The target was an HxlR family DNA-binding transcriptional regulator from Amycolatopsis xylanica.

Target sequence: MEAKRLPRNRHSDLFHSECAGRIIFDRVTSRWAPLVLVKLAEGPLRFYELRDEIGGISEKVLSEKLRLLARDGLIERTVEPAIPPRVSYALTEMGYSLAKPLRQLMRWVADHGPAILAAPPHHEDQN

Starting binder sequence: MNVEKIKEILKPYPKYYSNALLFNIKEYLDGNLDKEEFERIFKRFERFFPPETYEELKKLVEED

Computed backbone of the complex, before any changes:
């Protein structure tokens, strides 16, 4: 029995207003979601480890982001063999394919952000 | 770095952390992680492997 495949990816053009995939785009580019995904690319983490490594995120917001990302199949809860057993979050294979471009985005911000923040507002000076 | 040997060592281990390690090794080789970032990340995997296996992996990733 062939299960698990969904042959229904019909709206892949994110520039069309009726693109169903835009919901996913908005979710994975929302505040905190890129940071969660990229931090989990470094390996599985427990909830409080993840919260502590992403400065400024609240427990409520992190819990909500993890639920949505798990629903989308980008992360999963795993049980690590430990005493007592630990629940961790890990990227799925699809999650890693997304974390790669997101890490590149964050590198761009690290490379250019300081200069952008230090410069006077160029558009206001020209106007 | 001998990626084929690393993959063989990782083959019997659960994918949720073995694939994470392989992803970051590939990112390091591709120039998306510098050495300090990669070493910090690599250290996170110590808890997932028997000590002998972790040290073997460490030797392999540290070879130029």
């Amino acid at each position: 029995m062939e299960a698990k495949r969904l042959p229904r990816n019909r709206h892949s053009d994110l520039f069309h207003s009726e693109c169903a995939g835009r919901i996913i785009f908005d979710r994975v580019t929302s505040r905190w979601a890129p940071l969660v995904l990229v931090k989990l690319a470094e390996g599985p983490l427990r909830f409080y480890e993840l919260r502590d490594e992403i400065g400024g995120i609240s427990e409520k917001v992190l819990s909500e982001k993890l639920r949505l990302l798990a629903r989308d199949g980008l992360i999963e809860r795993t049980v690590e063999p430990a005493i007592p057993p630990r629940v961790s979050y890990a990227l799925t294979e699809m999650g890693y394919s997304l974390a790669k471009p997101l890490r590149q985005l964050m590198r761009w911000v690290a490379d250019h952000g300081p200069a952008i923040l230090a410069a006077p507002p160029h558009h206001e000076d020209q106007n | 770095m001998n990626v084929e040997k690393i993959k063989e060592i990782l083959k019997p281990y659960p994918k949720y952390y073995s694939n994470a390690l392989l992803f970051n090794i590939k990112e390091y080789l591709d120039g998306n992680l510098d050495k300090e970032e990669f070493e910090r990340i690599f250290k996170r995997f110590e808890r997932f492997f028997p000590p002998e296996t972790y040290e073997e992996l460490k030797k392999l990733v540290e070879e130029d």

All structures, and the effect of every mutation on binding, were computed predictions rather than measurements.

## Design 1: F45→Y

F45, in the binder's third helix, rested against target G43. The F45→Y variant was predicted to bind about as well as the starting binder, which remained the running best. The added hydroxyl hydrogen-bonded to the backbone of target E42, apparently an even exchange for the G43 packing.

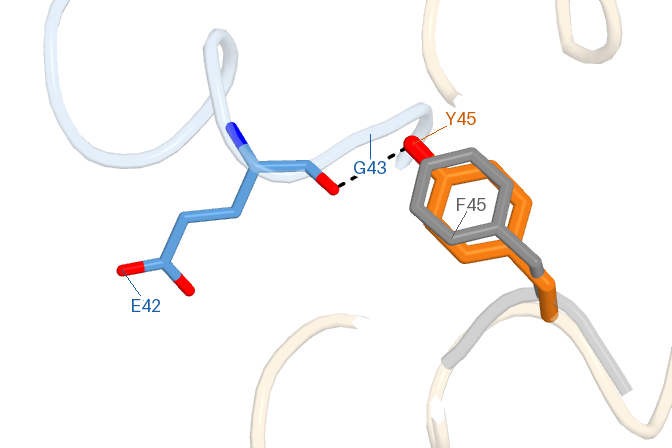
F45→Y beside target E42 and G43, with the old side chain gray, the new one orange and target residues blue. Throughout, dashed lines are the polar contacts of just the one model drawn; only those that persist from model to model count as bonds in the text.

## Design 2: N32→I/R44→K/R47→P

Binder loop residue N32 grazed target R103, Q104 and R107. In helix 3, R44 formed salt bridges with target E42 and E53, while R47 paired with target E49 and E80 and hydrogen-bonded to the P44 backbone. With these mutations, the modelled binder appeared to bind less tightly.

I32 gained contacts with target R103 and R107, and K44 kept the salt bridges, but P47 made no lasting contact and F45 came off target G43. Proline was the likeliest culprit, since it removed a well-paired charge and tends to disrupt helices, but it was not tested alone.

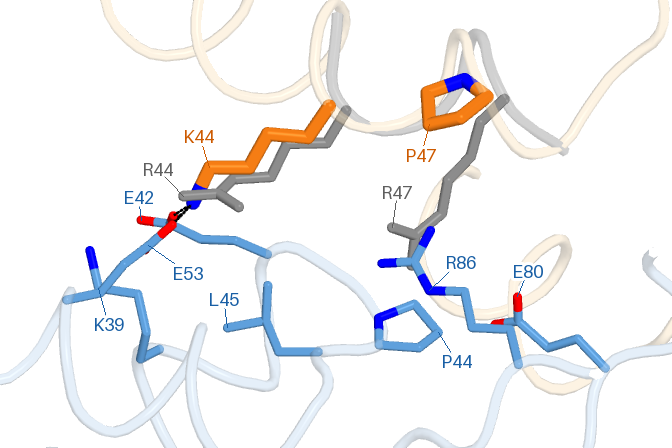
R44→K and R47→P with target K39, E42, P44, E53 and E80.

## Design 3: N24→L/R44→H/R47→I

Binder N24, in helix 2, hydrogen-bonded to target R103 and the A41 backbone, while R44 and R47 held the target's glutamates. The prediction was severely impaired binding. The binder could not be placed reliably, so there were no new contacts to read. Leucine's side chain cannot make asparagine's hydrogen bonds, and losing them along with both arginines probably removed too much polar anchoring.

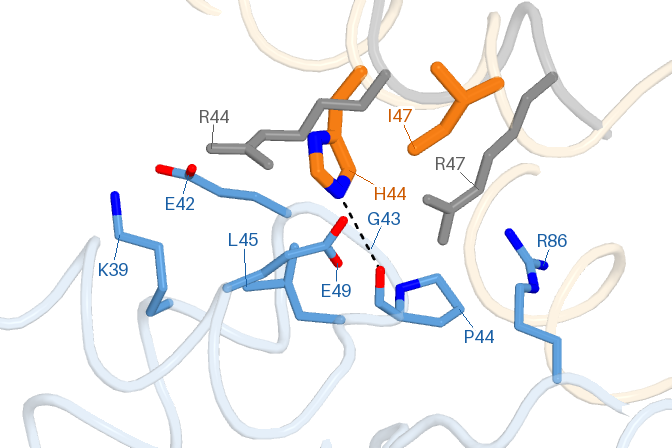
R44→H and R47→I with target E42, P44 and E49.

## Design 4: Y16→R

Binder Y16, in helix 2, lay against target P44, T78 and E80. The Y16→R variant was expected to bind more tightly, and it became the running best.

R16 still packed against target P44 and formed a salt bridge with E80, which binder R47 gave up. Arginine probably suited this spot because its long aliphatic stem could cover the proline while its charged tip reached the carboxylate.

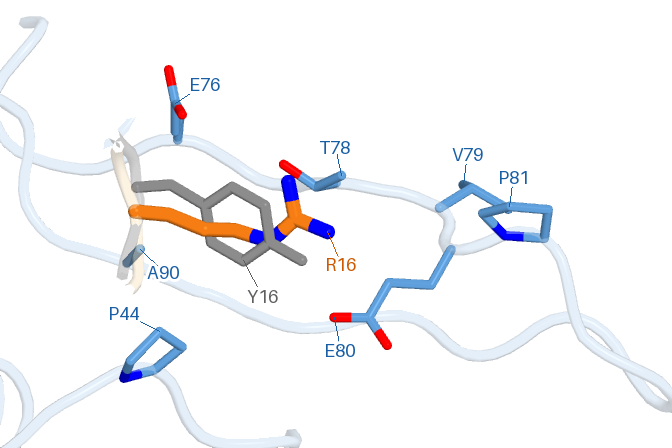
Y16→R with target P44, T78 and E80.

## Design 5: R16→K/R40→N/R47→N

Binder R16 contacted target P44 and E80. In helix 3, R40 paired with target E42 near the like-charged K39, and R47 held target E49 and the P44 backbone. With these mutations, the binder appeared to bind less tightly in the prediction.

K16 preserved the arginine's contacts and added hydrogen bonds to target T78 and S88, whereas neither asparagine engaged the target consistently. The loss therefore seemed more likely to lie in helix 3.

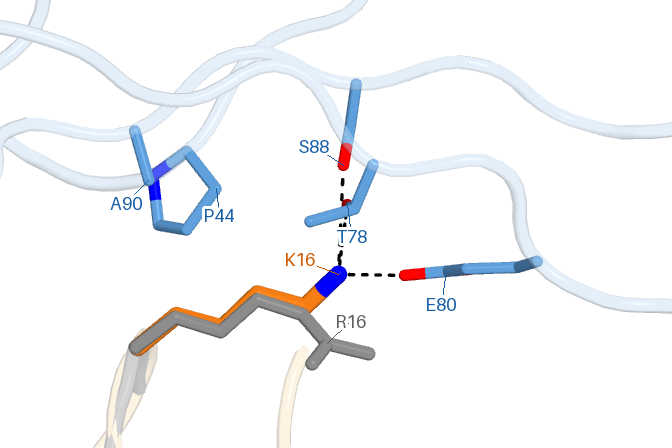
R16→K with target P44, T78, E80 and S88.

## Design 6: I41→F

Binder I41, in helix 3, packed against target E42. The computed result for I41→F was greatly impaired binding. F41 still touched E42, but that glutamate lost its salt bridge with binder R40 and its packing with F45, and binder R44 now sat near the positive K39 of the target. The larger ring may have disturbed the side chains gathered around E42.

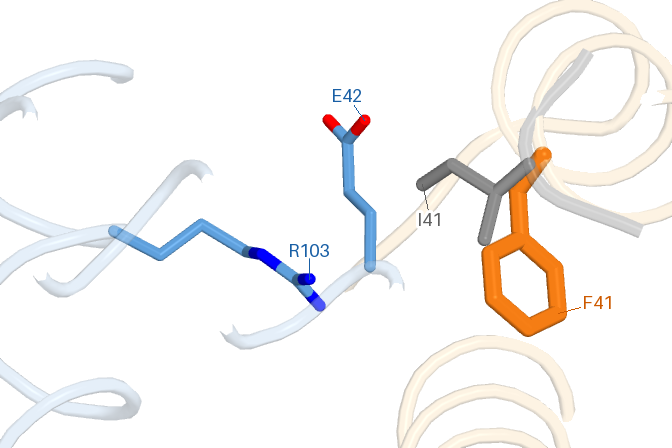
I41→F with target E42 and R103.

## Design 7: E27→S/L33→F/R44→Y

Binder E27, in helix 2, formed salt bridges with target K100 and R103. Loop residue L33 leaned on the same R103, and R44 paired with target E42 and E53. This variant was predicted to bind far less tightly than the running best.

S27 and F33 still reached target R103, and Y44 settled on target G43, P44 and L45. However, the mutated residues' salt bridges were gone, as were hydrogen bonds from binder N32 and R47. New packing apparently could not replace charge pairing on both sides of the site.

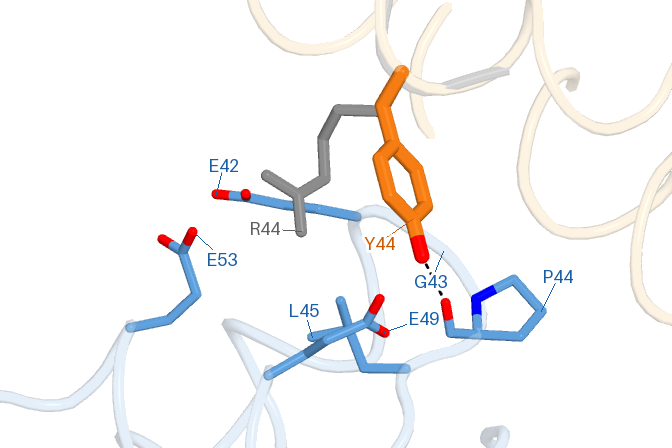
R44→Y with target E42, G43, P44, L45 and E53.

## Design 8: R40→I/R44→K/R47→K

These helix 3 arginines together engaged target E42, E53, E49 and the P44 backbone. With all three replaced, the modelled binder appeared to bind less tightly.

I40 made no stable contact, K44 kept target E42 but lost E53, and K47 kept target E49 but lost the backbone hydrogen bond. Charge alone may have been insufficient, since arginine's broad guanidinium group can serve several partners more readily than lysine's amine. The effect of losing R40 could not be separated out.

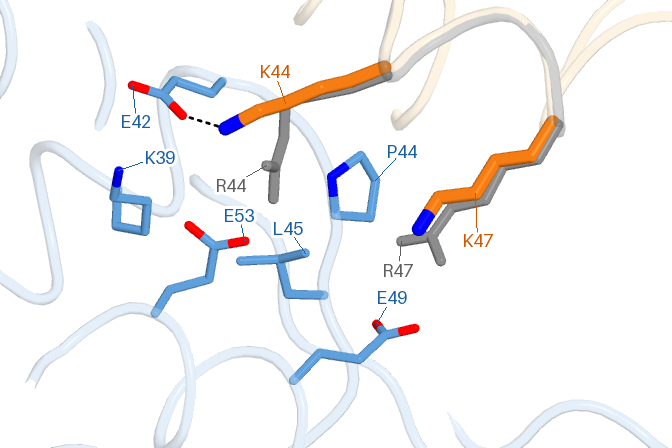
R44→K and R47→K with target E42, P44, E49 and E53.

## Design 9: A20→M/R44→K/F48→L

Binder A20, in helix 2, lightly brushed target A41, G43, P44 and Y96. In helix 3, R44 paired with target E42 and E53, and F48 covered target P44. The prediction was sharply impaired binding, and no dependable arrangement of the complex emerged. Methionine may have been too large for the space around A20, although removing the F48 ring or the arginine could also have contributed.

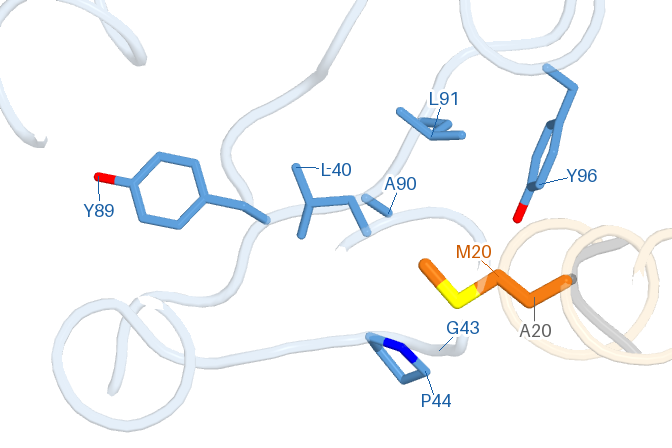
A20→M with target G43, P44 and Y96.

## Design 10: Y17→M/R44→A/R47→E

Binder Y17, in helix 2, packed against target P44 and hydrogen-bonded to E80, while R44 and R47 paired with target E42, E53 and E49. This variant was expected to bind much less tightly than the running best.

M17 retained only the P44 packing, A44 fell out of contact, and E47 found a salt bridge with target R86. That new pair probably could not offset the removal of positive charge from a helix facing a largely acidic surface.

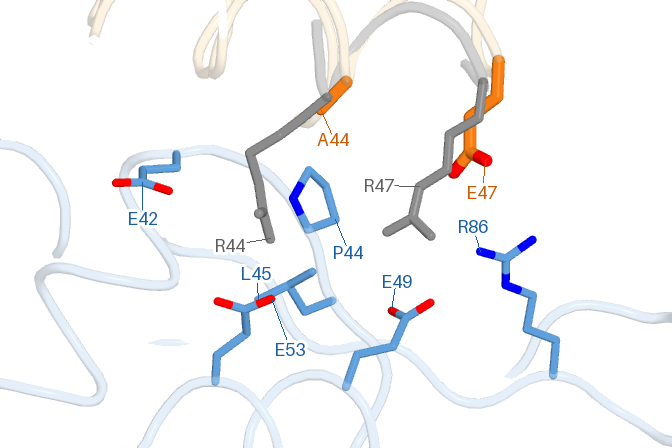
R47→E and R44→A with target E42, E49, E53 and R86.

## Design 11: D34→Q

D34, in the binder loop between helices 2 and 3, had no persistent contact with the target. With D34→Q, the binder appeared to bind about as tightly in the prediction, and the mutation was not kept. Q34 only skimmed target R107, suggesting a position too peripheral to matter much.

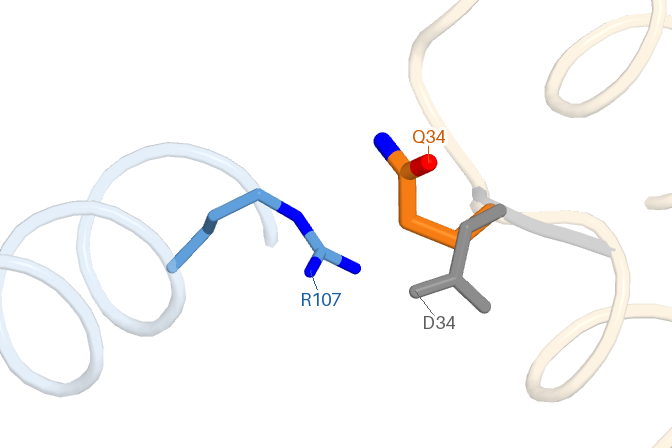
D34→Q with target R107.

## Design 12: F23→L

Binder F23, in helix 2, nestled against target A41, Y96 and K100. The computed result for F23→L was severely impaired binding. The binder no longer took up a well-defined position on the target. Because leucine is also hydrophobic, the size and flat shape of the ring were probably what this patch required.

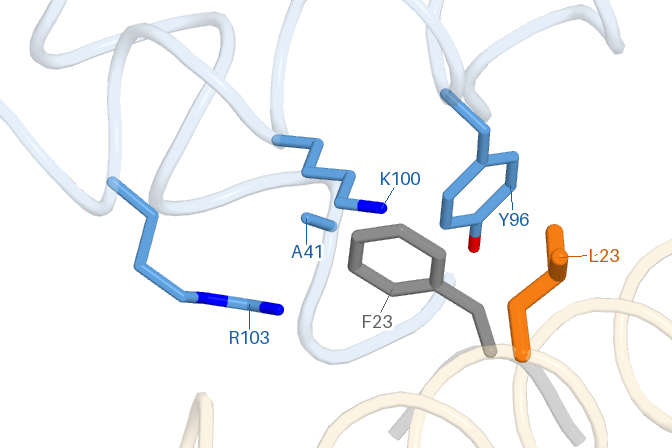
F23→L with target A41, Y96, K100 and R103.

## Design 13: Y17→K

Binder Y17 laid its ring on target P44 and hydrogen-bonded to E80. The Y17→K variant was predicted to bind less tightly than the running best. K17 formed no lasting contact, even with that glutamate nearby. A flexible, charged chain apparently could not stand in for a ring that both packed and positioned a hydrogen bond.

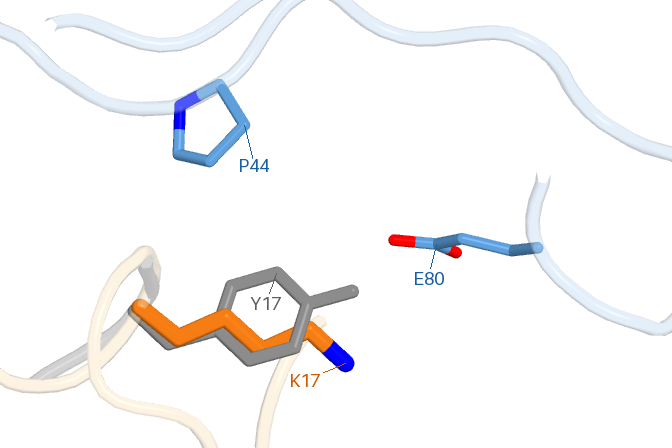
Y17→K with target P44 and E80.

## Design 14: K26→G/N32→I/F45→L

Binder K26, in helix 2, had no regular target partner. The backbone of N32 hydrogen-bonded to target R107, and F45 rested on target E42. With these mutations, the modelled binder appeared to bind more tightly, and all three joined Y16→R in the running best.

I32 kept the backbone bond and packed against target R103 and Q104, while G26 stayed out of contact and L45 only grazed the target. Elsewhere, binder K15 gained a salt bridge with target E93, and N19 and A20 engaged target Y96. The added loop and helix 2 contacts plausibly explained the gain, but no single mutation could be credited.

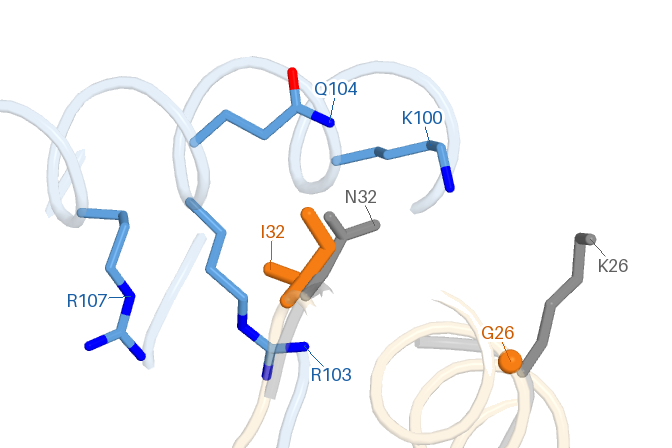
N32→I and K26→G with target K100, R103, Q104 and R107.

## Design 15: A20→T

Binder A20 now hydrogen-bonded through its backbone to target Y96. The prediction for A20→T was impaired binding. T20 packed against target E42 and G43 and still hydrogen-bonded to Y96, so the contacts did not explain the loss. Crowding by a larger side chain was one possibility, consistent with the design containing A20→M.

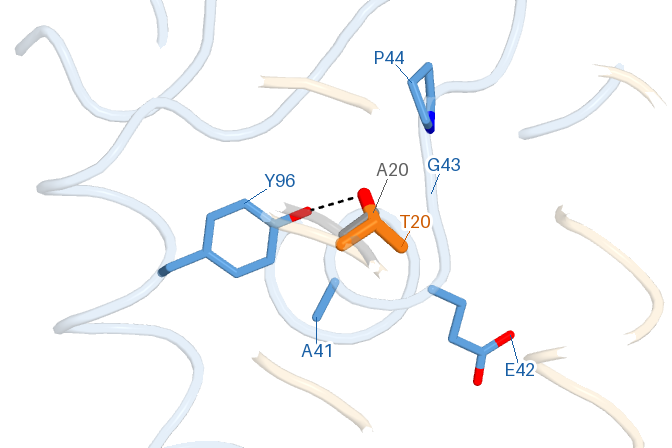
A20→T with target E42, G43 and Y96.

## Design 16: I32→D

Binder I32 lay against target R103 and Q104, with its backbone bonded to R107. The I32→D variant was expected to bind about as well as the running best, which stayed unchanged. D32 kept the backbone bond and exchanged the packing for a salt bridge with target K100 and a hydrogen bond to Q104. This basic patch seemed to accept either nonpolar contact or a complementary charge.

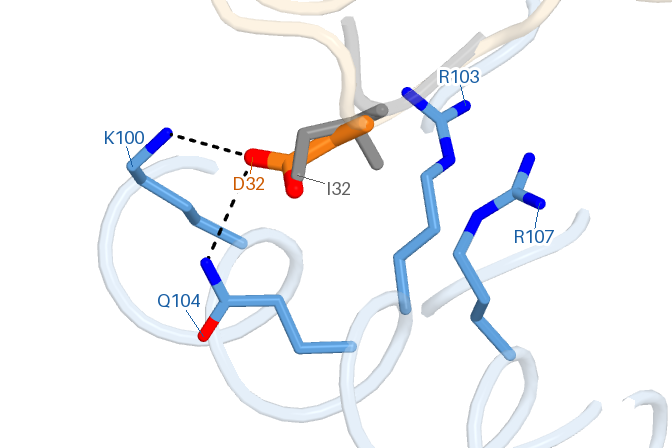
I32→D with target K100, R103, Q104 and R107.

## The overall best and what the target favored

The overall best was design 14, carrying Y16→R/K26→G/N32→I/F45→L. Its interface was modelled with confidence, and it was predicted to bind far more tightly than the starting binder.

Final sequence: MNVEKIKEILKPYPKRYSNALLFNIGEYLDGILDKEEFERIFKRLERFFPPETYEELKKLVEED

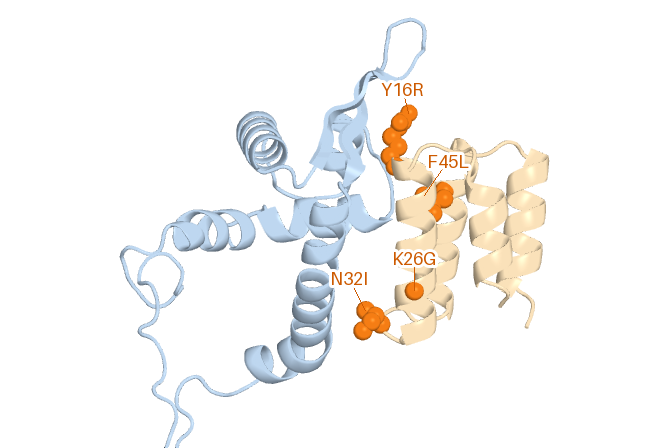
The final complex, with the target pale blue, the binder pale orange and the side chains changed by Y16→R/K26→G/N32→I/F45→L as orange spheres.

The predictions favored a closely fitted center flanked by complementary charges. In the center, single mutations supported keeping binder F23 against target A41, Y96 and K100, Y17 against target P44 and E80, a small alanine at position 20, and isoleucine rather than a bulky ring at 41. Binder N24, L33 and F48 also contacted the target, but were changed only alongside other residues.

On the target's acidic side, the predictions favored arginine at binder position 16 to reach E80 and, on the evidence of combined mutations, at 40, 44 and 47 to meet E42, E53 and E49. On its basic side, binder E27, D30 and E37 supplied the opposite charge for target K100, R103 and R107. Binder positions 32, 34 and 45 tolerated some variation. The changes to avoid, as modelled, were removing the rings at 17 or 23, enlarging 20 or 41, and stripping the arginines from helix 3, since every design that replaced R44 or R47, even with lysine, was predicted to bind more weakly.